# Mutations in a minibinder for a Chryseolinea PepSY-like protein

A glutamate sits on a helix of the target, beside a tyrosine and a leucine, with loops and a strand completing the site. The target is a beta-lactamase-inhibitor-like PepSY-like domain-containing protein from Chryseolinea, and the binder is a helical protein of 69 residues. All structures and binding effects described here are computed, not measured.

Target sequence: MKKIIVTCLIALCGMGLYAQEKVLKEMDAVKISKSDAPGPVVKQAEVDFPGASPFQYYAVGDTTLSKDWKVTEEQNFSKGDKINHYSVEMRGKDSYYHALYDANGKLLMSRKEEKNVALPKAILTAYESGPYKGVPLKKDKHYKITDHGKKKNYYEVYLTNGKKLTYNADGTLVKK

Starting binder: EEKRYSEEELRELIRGEIRRRGIELSDEEVERIVDEILREFKREHPDKSESAMKAFRDIMISKLKKAEQ

Here is the predicted structure of the unmutated complex.
Amino acid sequence: MKKIIVTCLIALCGMGLYAQEKVLKEMDAVKISKSDAPGPVVKQAEVDFPGASPFQYYAVGDTTLSKDWKVTEEQNFSKGDKINHYSVEMRGKDSYYHALYDANGKLLMSRKEEKNVALPKAILTAYESGPYKGVPLKKDKHYKITDHGKKKNYYEVYLTNGKKLTYNADGTLVKK
Amino acid sequence: EEKRYSEEELRELIRGEIRRRGIELSDEEVERIVDEILREFKREHPDKSESAMKAFRDIMISKLKKAEQ
């Protein structure tokens, strides 16, 4: 049996509990076809990320989960290791989706990034009431992150003067 | 020394503002408003310098509020 290990360094600033600034670690996974992924995973990914097609599918061993998604090809299969987890990835022009599921389609972790989207009114109000109201907005990015039930929903707003502001969806600035 | 903005950079800023405010306009309407804002800004600030960006924003917001009704 041949495994394809996709090593990916992922910035996990939204991986939750630690509020860590470390770079998202690359996820070691075996690329698989859609037909080889469990039906519940395929179905749930389409529910969780509607319109985000085509997806790339990966199988992730249990050893990978205990080692921050890093796995060697041989260790993955050397001791009764099972393929119980699956990841799904989609890259678009203005969007990026990445999620980890168990074999029953339960979402364990996800990261959804979207560029140049409409901002919540609360953020527009906060920006227009603050010290940068005279500086035009250049671009924005929306982040929606789930990590073992913990959720983050925030926006980065980039100004023409090079300033970056990070807002929670309710319009409050994110403290770092 | 002072940054000058190209016409296309200014157009992108206006289109972005329309999108971030959630204003529902057809593509044709967006381009008409973009042209109107840029025309007014260029008349008042032909060098399109960074120091004029507050005025640019003020013109843009004024026109966009009118378009929102």
């Amino acid at each position: 049996m041949k495994k394809i290990i996709v090593t990916c360094l992922i910035a996990l600033c939204g991986m939750g509990l630690y509020a860590q600034e470390k770079v998202l670690k690359e996820m070691d996974a075996v690329k698989i076809s859609k037909s080889d992924a469990p039906g519940p995973v395929v179905k749930q990914a389409e529910v969780d990320f509607p319109g985000a097609s085509p997806f790339q599918y990966y199988a992730v061993g249990d050893t990978t989960l205990s080692k921050d998604w890093k796995v060697t090809e041989e260790q993955n299969f050397s001791k009764g290791d099972k393929i119980n987890h699956y990841s799904v990835e989609m890259r678009g022009k203005d969007s990026y989706y990445h999620a980890l599921y168990d074999a029953n389609g339960k979402l364990l972790m996800s990261r959804k990034e979207e560029k140049n989207v409409a901002l919540p009114k609360a953020i527009l109000t906060a920006y227009e009431s603050g010290p940068y109201k005279g500086v035009p907005l250049k671009k924005d990015k929306h982040y929606k992150i789930t990590d073992h039930g913990k959720k983050k929903n925030y926006y980065e707003v980039y100004l023409t003067n090079g300033k970056k502001l990070t807002y929670n969806a309710d319009g409050t600035l994110v403290k770092k | 020394e002072e940054k000058r903005y190209s016409e296309e950079e200014l157009r992108e800023l206006i289109r972005g503002e329309i999108r971030r405010r959630g204003i529902e306009l057809s593509d044709e309407e967006v381009e008409r408003i973009v042209d109107e804002i840029l025309r007014e800004f260029k008349r008042e600030h032909p060098d399109k310098s960074e120091s004029a960006m507050k005025a640019f924003r003020d013109i843009m917001i004024s026109k966009l509020k009118k378009a929102e009704q």

That glutamate, target Glu128, initially pairs with binder Arg21 and Arg57 and lies near the like-charged binder Glu17. Each candidate is compared with the working design, the best one up to that point.

## Arg20→Met

If Arg20→Met is introduced, binding is predicted to weaken greatly. In the binder's first helix, Arg20 packs against target Leu119, Leu137 and Asp140. It also forms a salt bridge with Asp140, a hydrogen bond to the Leu137 backbone and a backbone-to-backbone hydrogen bond with Leu119. Methionine is long and flexible but uncharged, and the candidate has no reliable placement on the target. Arg20 stays.

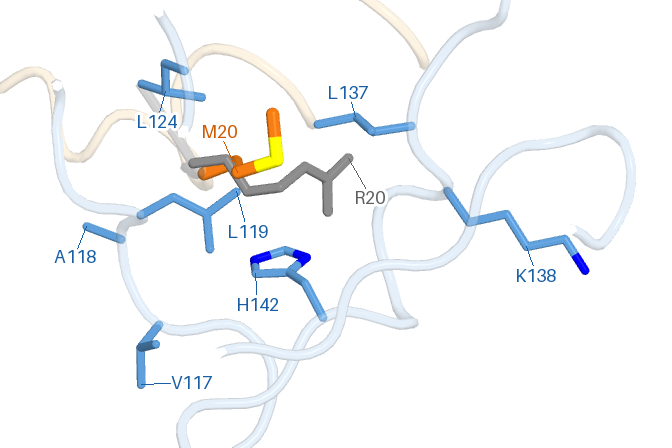
Arg20→Met near target Leu119, Leu137 and Lys138, with the old side chain gray, the new one orange and target residues blue. Dashes in these pictures mark polar contacts in a single prediction; the text follows the consensus of the predictions, so the two can differ.

## Met53→Trp

Modelling suggests that Met53→Trp severely hinders recognition of the target. Met53, in the binder's third helix, rests on the loop residue Pro136 of the target. With tryptophan, no convincing complex emerges, perhaps because the rigid indole is too bulky for this contact. Methionine is retained.

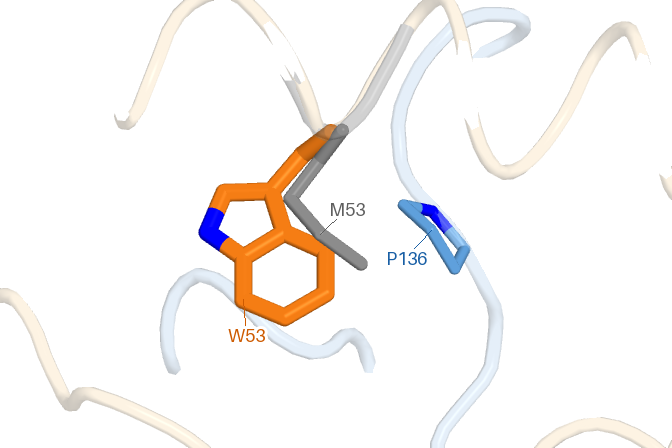
Met53→Trp beside target Pro136.

## Arg57→Leu

Arg57→Leu is a heavy loser for predicted binding. Besides pairing with target Glu128, this third-helix arginine hydrogen-bonds to Tyr127 and the Lys133 backbone, and lies against Tyr127, Gly134 and Pro136. Leucine can supply none of those polar interactions, and the binder's position becomes uncertain. The mutation is dropped.

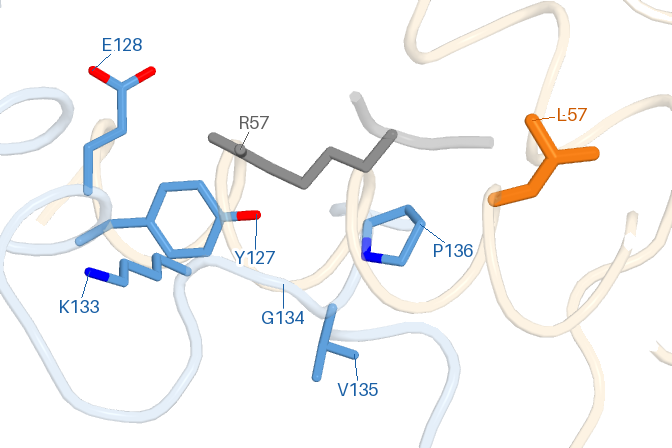
Arg57→Leu overlaid on the earlier design's pose, with target Tyr127, Glu128, Lys133 and Pro136.

## Arg57→Asn

For the Arg57→Asn candidate, computed binding improves. Asn57 gives up the arginine's salt bridge and hydrogen bonds but still touches target Gly134 and Pro136. Elsewhere, binder Tyr5 gains a hydrogen bond to the target's Thr160 backbone, and binder Glu17 no longer sits close to Glu128, probably easing repulsion. Since the similarly sized leucine fares poorly, polarity seems to matter as well as length. This becomes the working design.

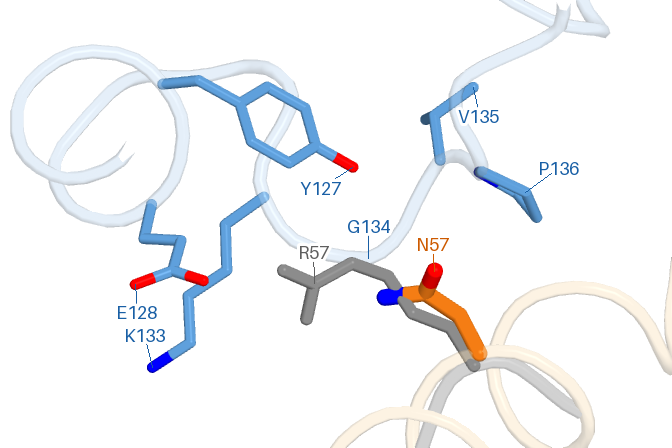
Arg57→Asn among target Tyr127, Glu128, Gly134 and Pro136.

## Ala52→Ser

Predicted affinity goes up with Ala52→Ser. Neither residue makes lasting contact with the target from this third-helix position, and the hydrogen bond from binder Tyr5 to target Thr160 disappears. The contacts do not explain the gain. Ser52 is carried forward.

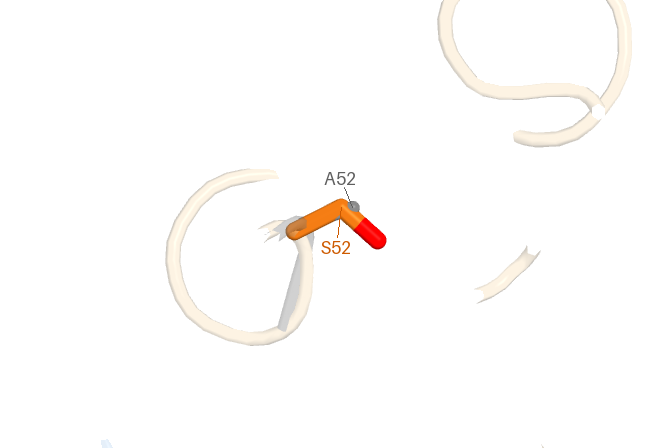
Ala52→Ser, with no target residue close enough to be drawn.

## Arg20→Phe

With Arg20→Phe, the modelled complex seems far more loosely bound. An aromatic ring could in principle cover target Leu119 and Leu137, but it cannot replace the arginine's bonds to Asp140 and the Leu137 backbone. No dependable binding arrangement is found, and the working design keeps Arg20.

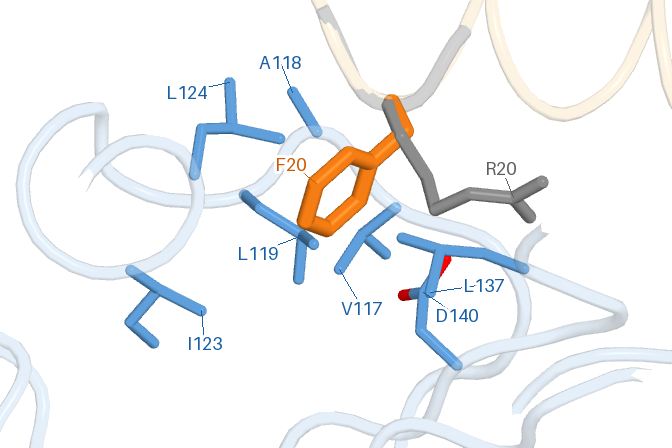
Arg20→Phe overlaid on the earlier design's pose, with target Leu119, Leu137 and Asp140.

## Arg20→Tyr

If Arg20→Tyr is introduced, binding is expected to weaken sharply. Tyrosine offers a hydrogen-bonding hydroxyl, yet the binder again lacks a well-defined placement. A neutral donor on a stiff ring appears to be no substitute for the arginine's charge opposite target Asp140. The candidate is set aside.

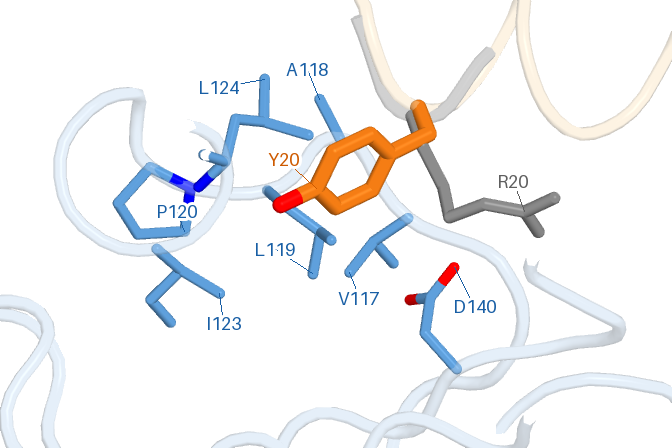
Arg20→Tyr overlaid on the earlier design's pose, with target Leu119, Leu124 and Asp140.

## Lys54→Pro

Modelling suggests that Lys54→Pro enhances recognition of the target. Lys54 only grazes target Gly134, whereas Pro54 packs against it. Binder Asn57 leaves Gly134 and forms hydrogen bonds to target Tyr127 and the Lys133 backbone, while binder Ile61 comes to rest on Glu128.

Proline often disrupts helices, but here its compact ring may fit against the glycine and reseat the third helix. Pro54 joins Ser52 and Asn57 in the working design.

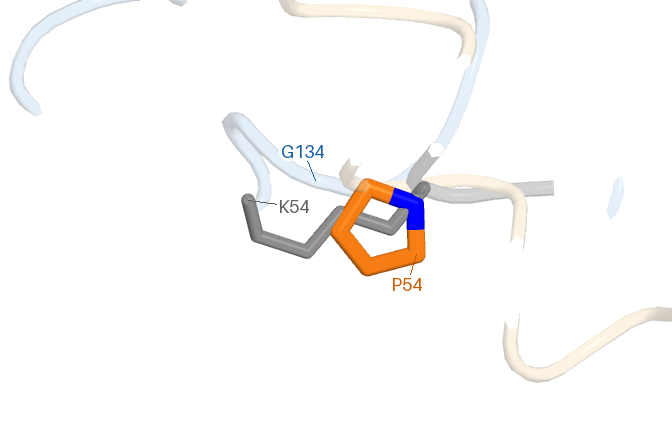
Lys54→Pro beside target Gly134.

## Arg20→Ile

Arg20→Ile is a major loser for predicted binding. Ile20 preserves the backbone hydrogen bond and packing with target Leu119, but the binder shifts and the side chain meets His142 instead of Leu137 and Asp140. The lost salt bridge and hydrogen bond to Leu137 probably help hold the original alignment. Arginine remains.

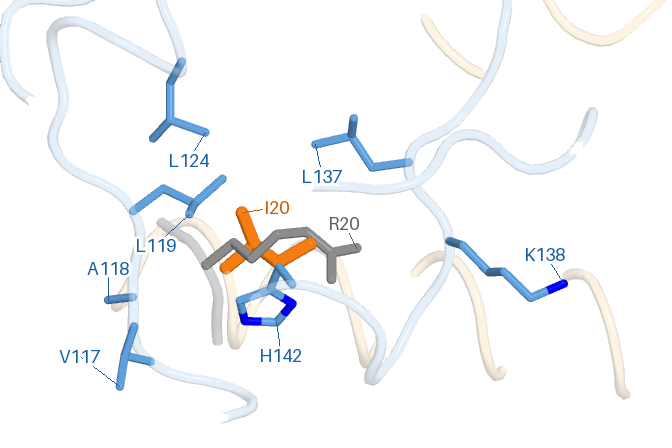
Arg20→Ile near target Leu119, Leu137 and His142.

## Arg20→Phe in the Pro54 background

When Arg20→Phe is made in the design carrying Pro54, computed binding deteriorates steeply once more, leaving no trustworthy model of the complex. The added third-helix contacts apparently cannot compensate for the arginine's bonds to target Leu137 and Asp140. The working design is unchanged.

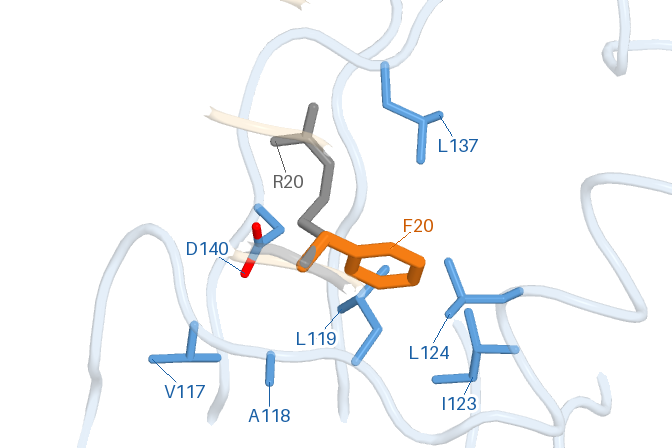
Arg20→Phe superimposed on the earlier design's pose, with target Leu119, Leu137 and Asp140.

## Glu40→Asp

Predicted affinity stays about the same with Glu40→Asp. The mutation shortens a side chain in the binder's second helix while preserving its charge, and neither version steadily engages the target. Glu40 is kept.

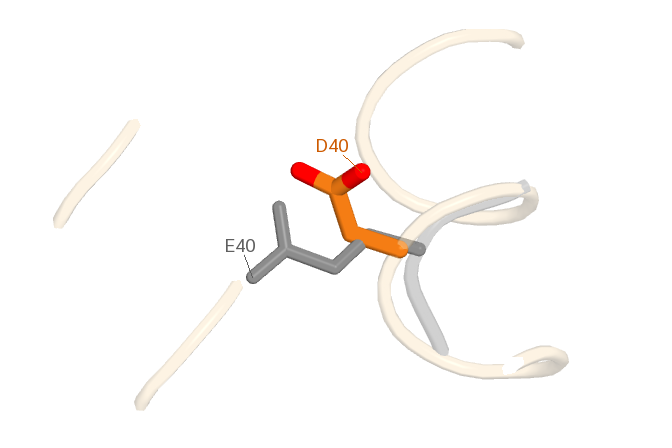
Glu40→Asp, with no target residue within drawing range.

## Lys65→Gln

With Lys65→Gln, the modelled complex seems much more loosely bound. In the working design, Lys65 reaches from the third helix to form a salt bridge with target Glu128. Glutamine is polar but neutral, and the binder's placement becomes unreliable, which suggests that the charge matters. Lysine stays.

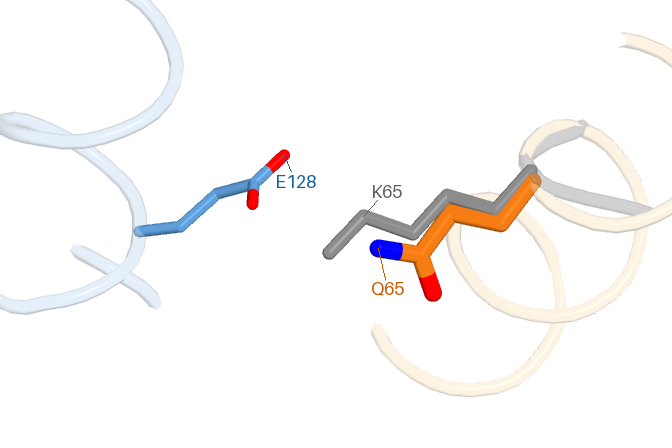
Lys65→Gln overlaid on the earlier design's pose, with target Glu128.

## Lys65→Glu

If Lys65→Glu is introduced, binding is predicted to weaken drastically. The reversal removes the same salt bridge and would bring a negative charge toward target Glu128. No clear docking results. Because neutral glutamine also fares badly, the lost attraction may be explanation enough without repulsion. The mutation is discarded.

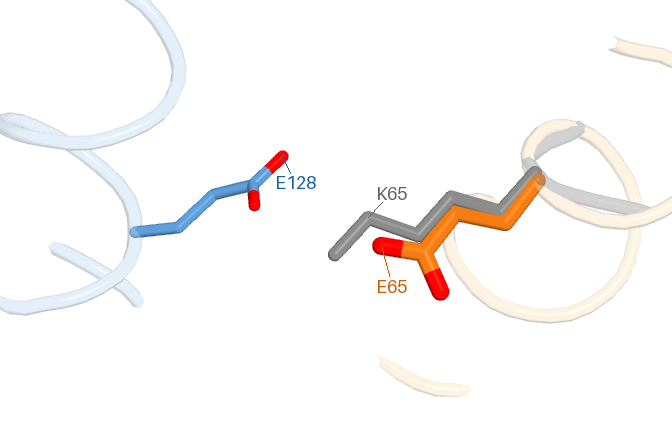
Lys65→Glu overlaid on the earlier design's pose, with target Glu128.

## Arg19→Lys

Modelling suggests that Arg19→Lys hardly affects recognition of the target. From the first helix, Arg19 brushes the target loop at Asn116, Val117 and Ala118, and lysine still skims Asn116 and Ala118. Such peripheral contact seems to accept either basic residue. Arg19 is retained.

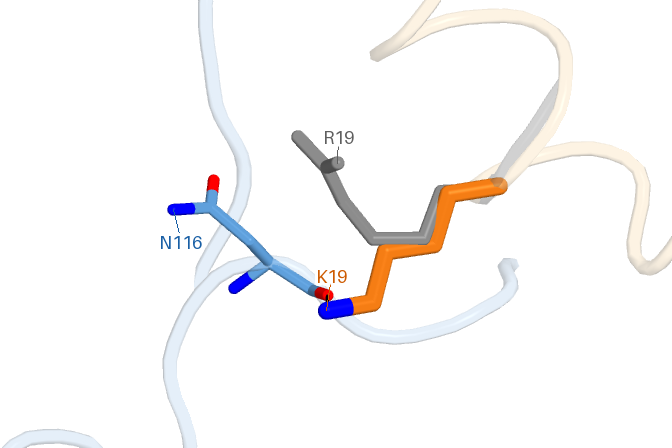
Arg19→Lys beside target Asn116.

## Arg21→Ser

Arg21→Ser loses badly in predicted binding. This first-helix arginine lies against target Leu124 and forms a salt bridge with Glu128. Serine lacks both the reach and the charge, and the candidate cannot be positioned with confidence. The two losses cannot be separated here. Arg21 stays.

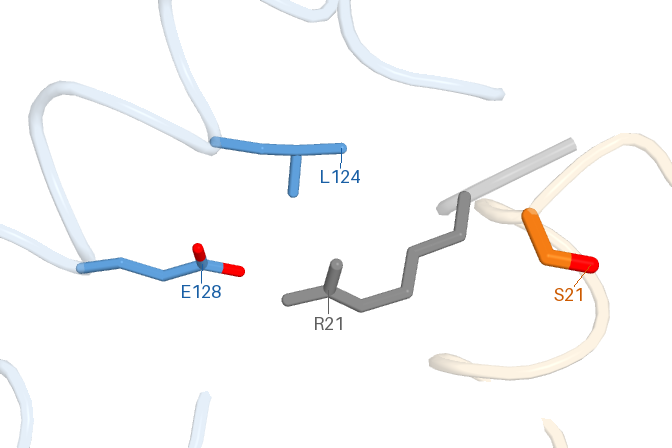
Arg21→Ser overlaid on the earlier design's pose, with target Leu124 and Glu128.

## Pro54→Val

For the Pro54→Val candidate, computed binding deteriorates greatly. Proline's packing on target Gly134 gives way to an uncertain complex, although valine is similarly small and nonpolar. With lysine also less favorable than proline, the ring's shape or its restraint on the backbone may be what counts. Pro54 is kept.

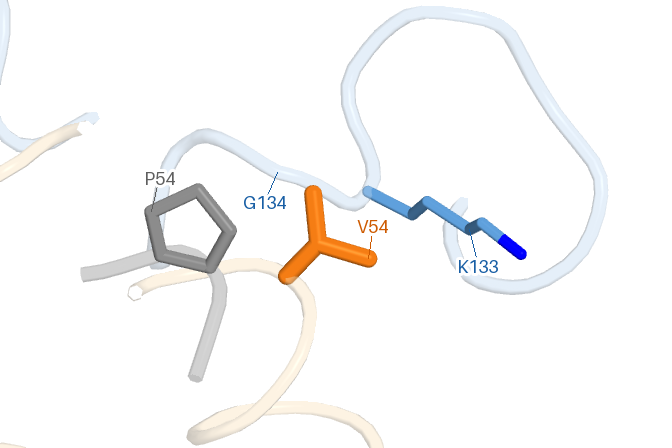
Pro54→Val near target Lys133 and Gly134.

## The final design and what the target favors

The best design carries Ala52→Ser/Lys54→Pro/Arg57→Asn. It is predicted to bind far better than the starting binder, and its interface is modelled with confidence.

Final binder: EEKRYSEEELRELIRGEIRRRGIELSDEEVERIVDEILREFKREHPDKSESSMPAFNDIMISKLKKAEQ

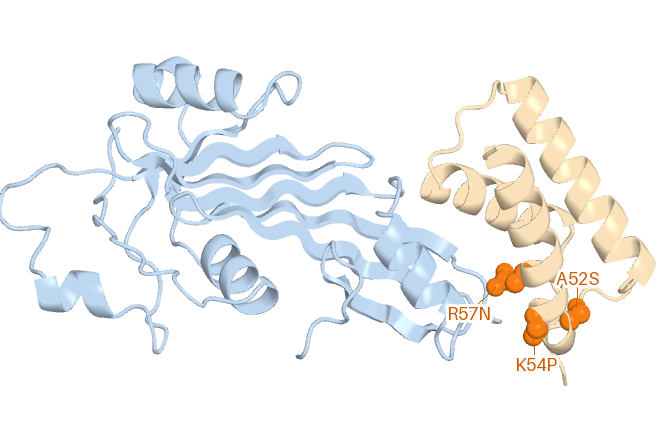
The final complex, with the target pale blue, the binder pale orange and side chains that differ from the start as orange spheres.

The predictions favor arginine at binder position 20, where it combines packing on target Leu119 and Leu137 with polar bonds to Asp140 and the Leu137 backbone. They also favor long, positive side chains at positions 21 and 65, both paired with target Glu128. Binder Ile61 packs on that glutamate and Leu13 on target Pro136 and Thr160, though neither is tested by mutation.

Around the target loop from Lys133 to Pro136, the preferred binder residues are a flexible methionine at 53, proline at 54 and a short, polar asparagine at 57, which also hydrogen-bonds to target Tyr127. Ser52 is favored for reasons the contacts do not reveal, while positions 19 and 40 tolerate conservative changes.

The predictions argue against nonpolar or aromatic residues at binder position 20, loss of positive charge at 21 or 65, tryptophan at 53, valine at 54 and leucine at 57.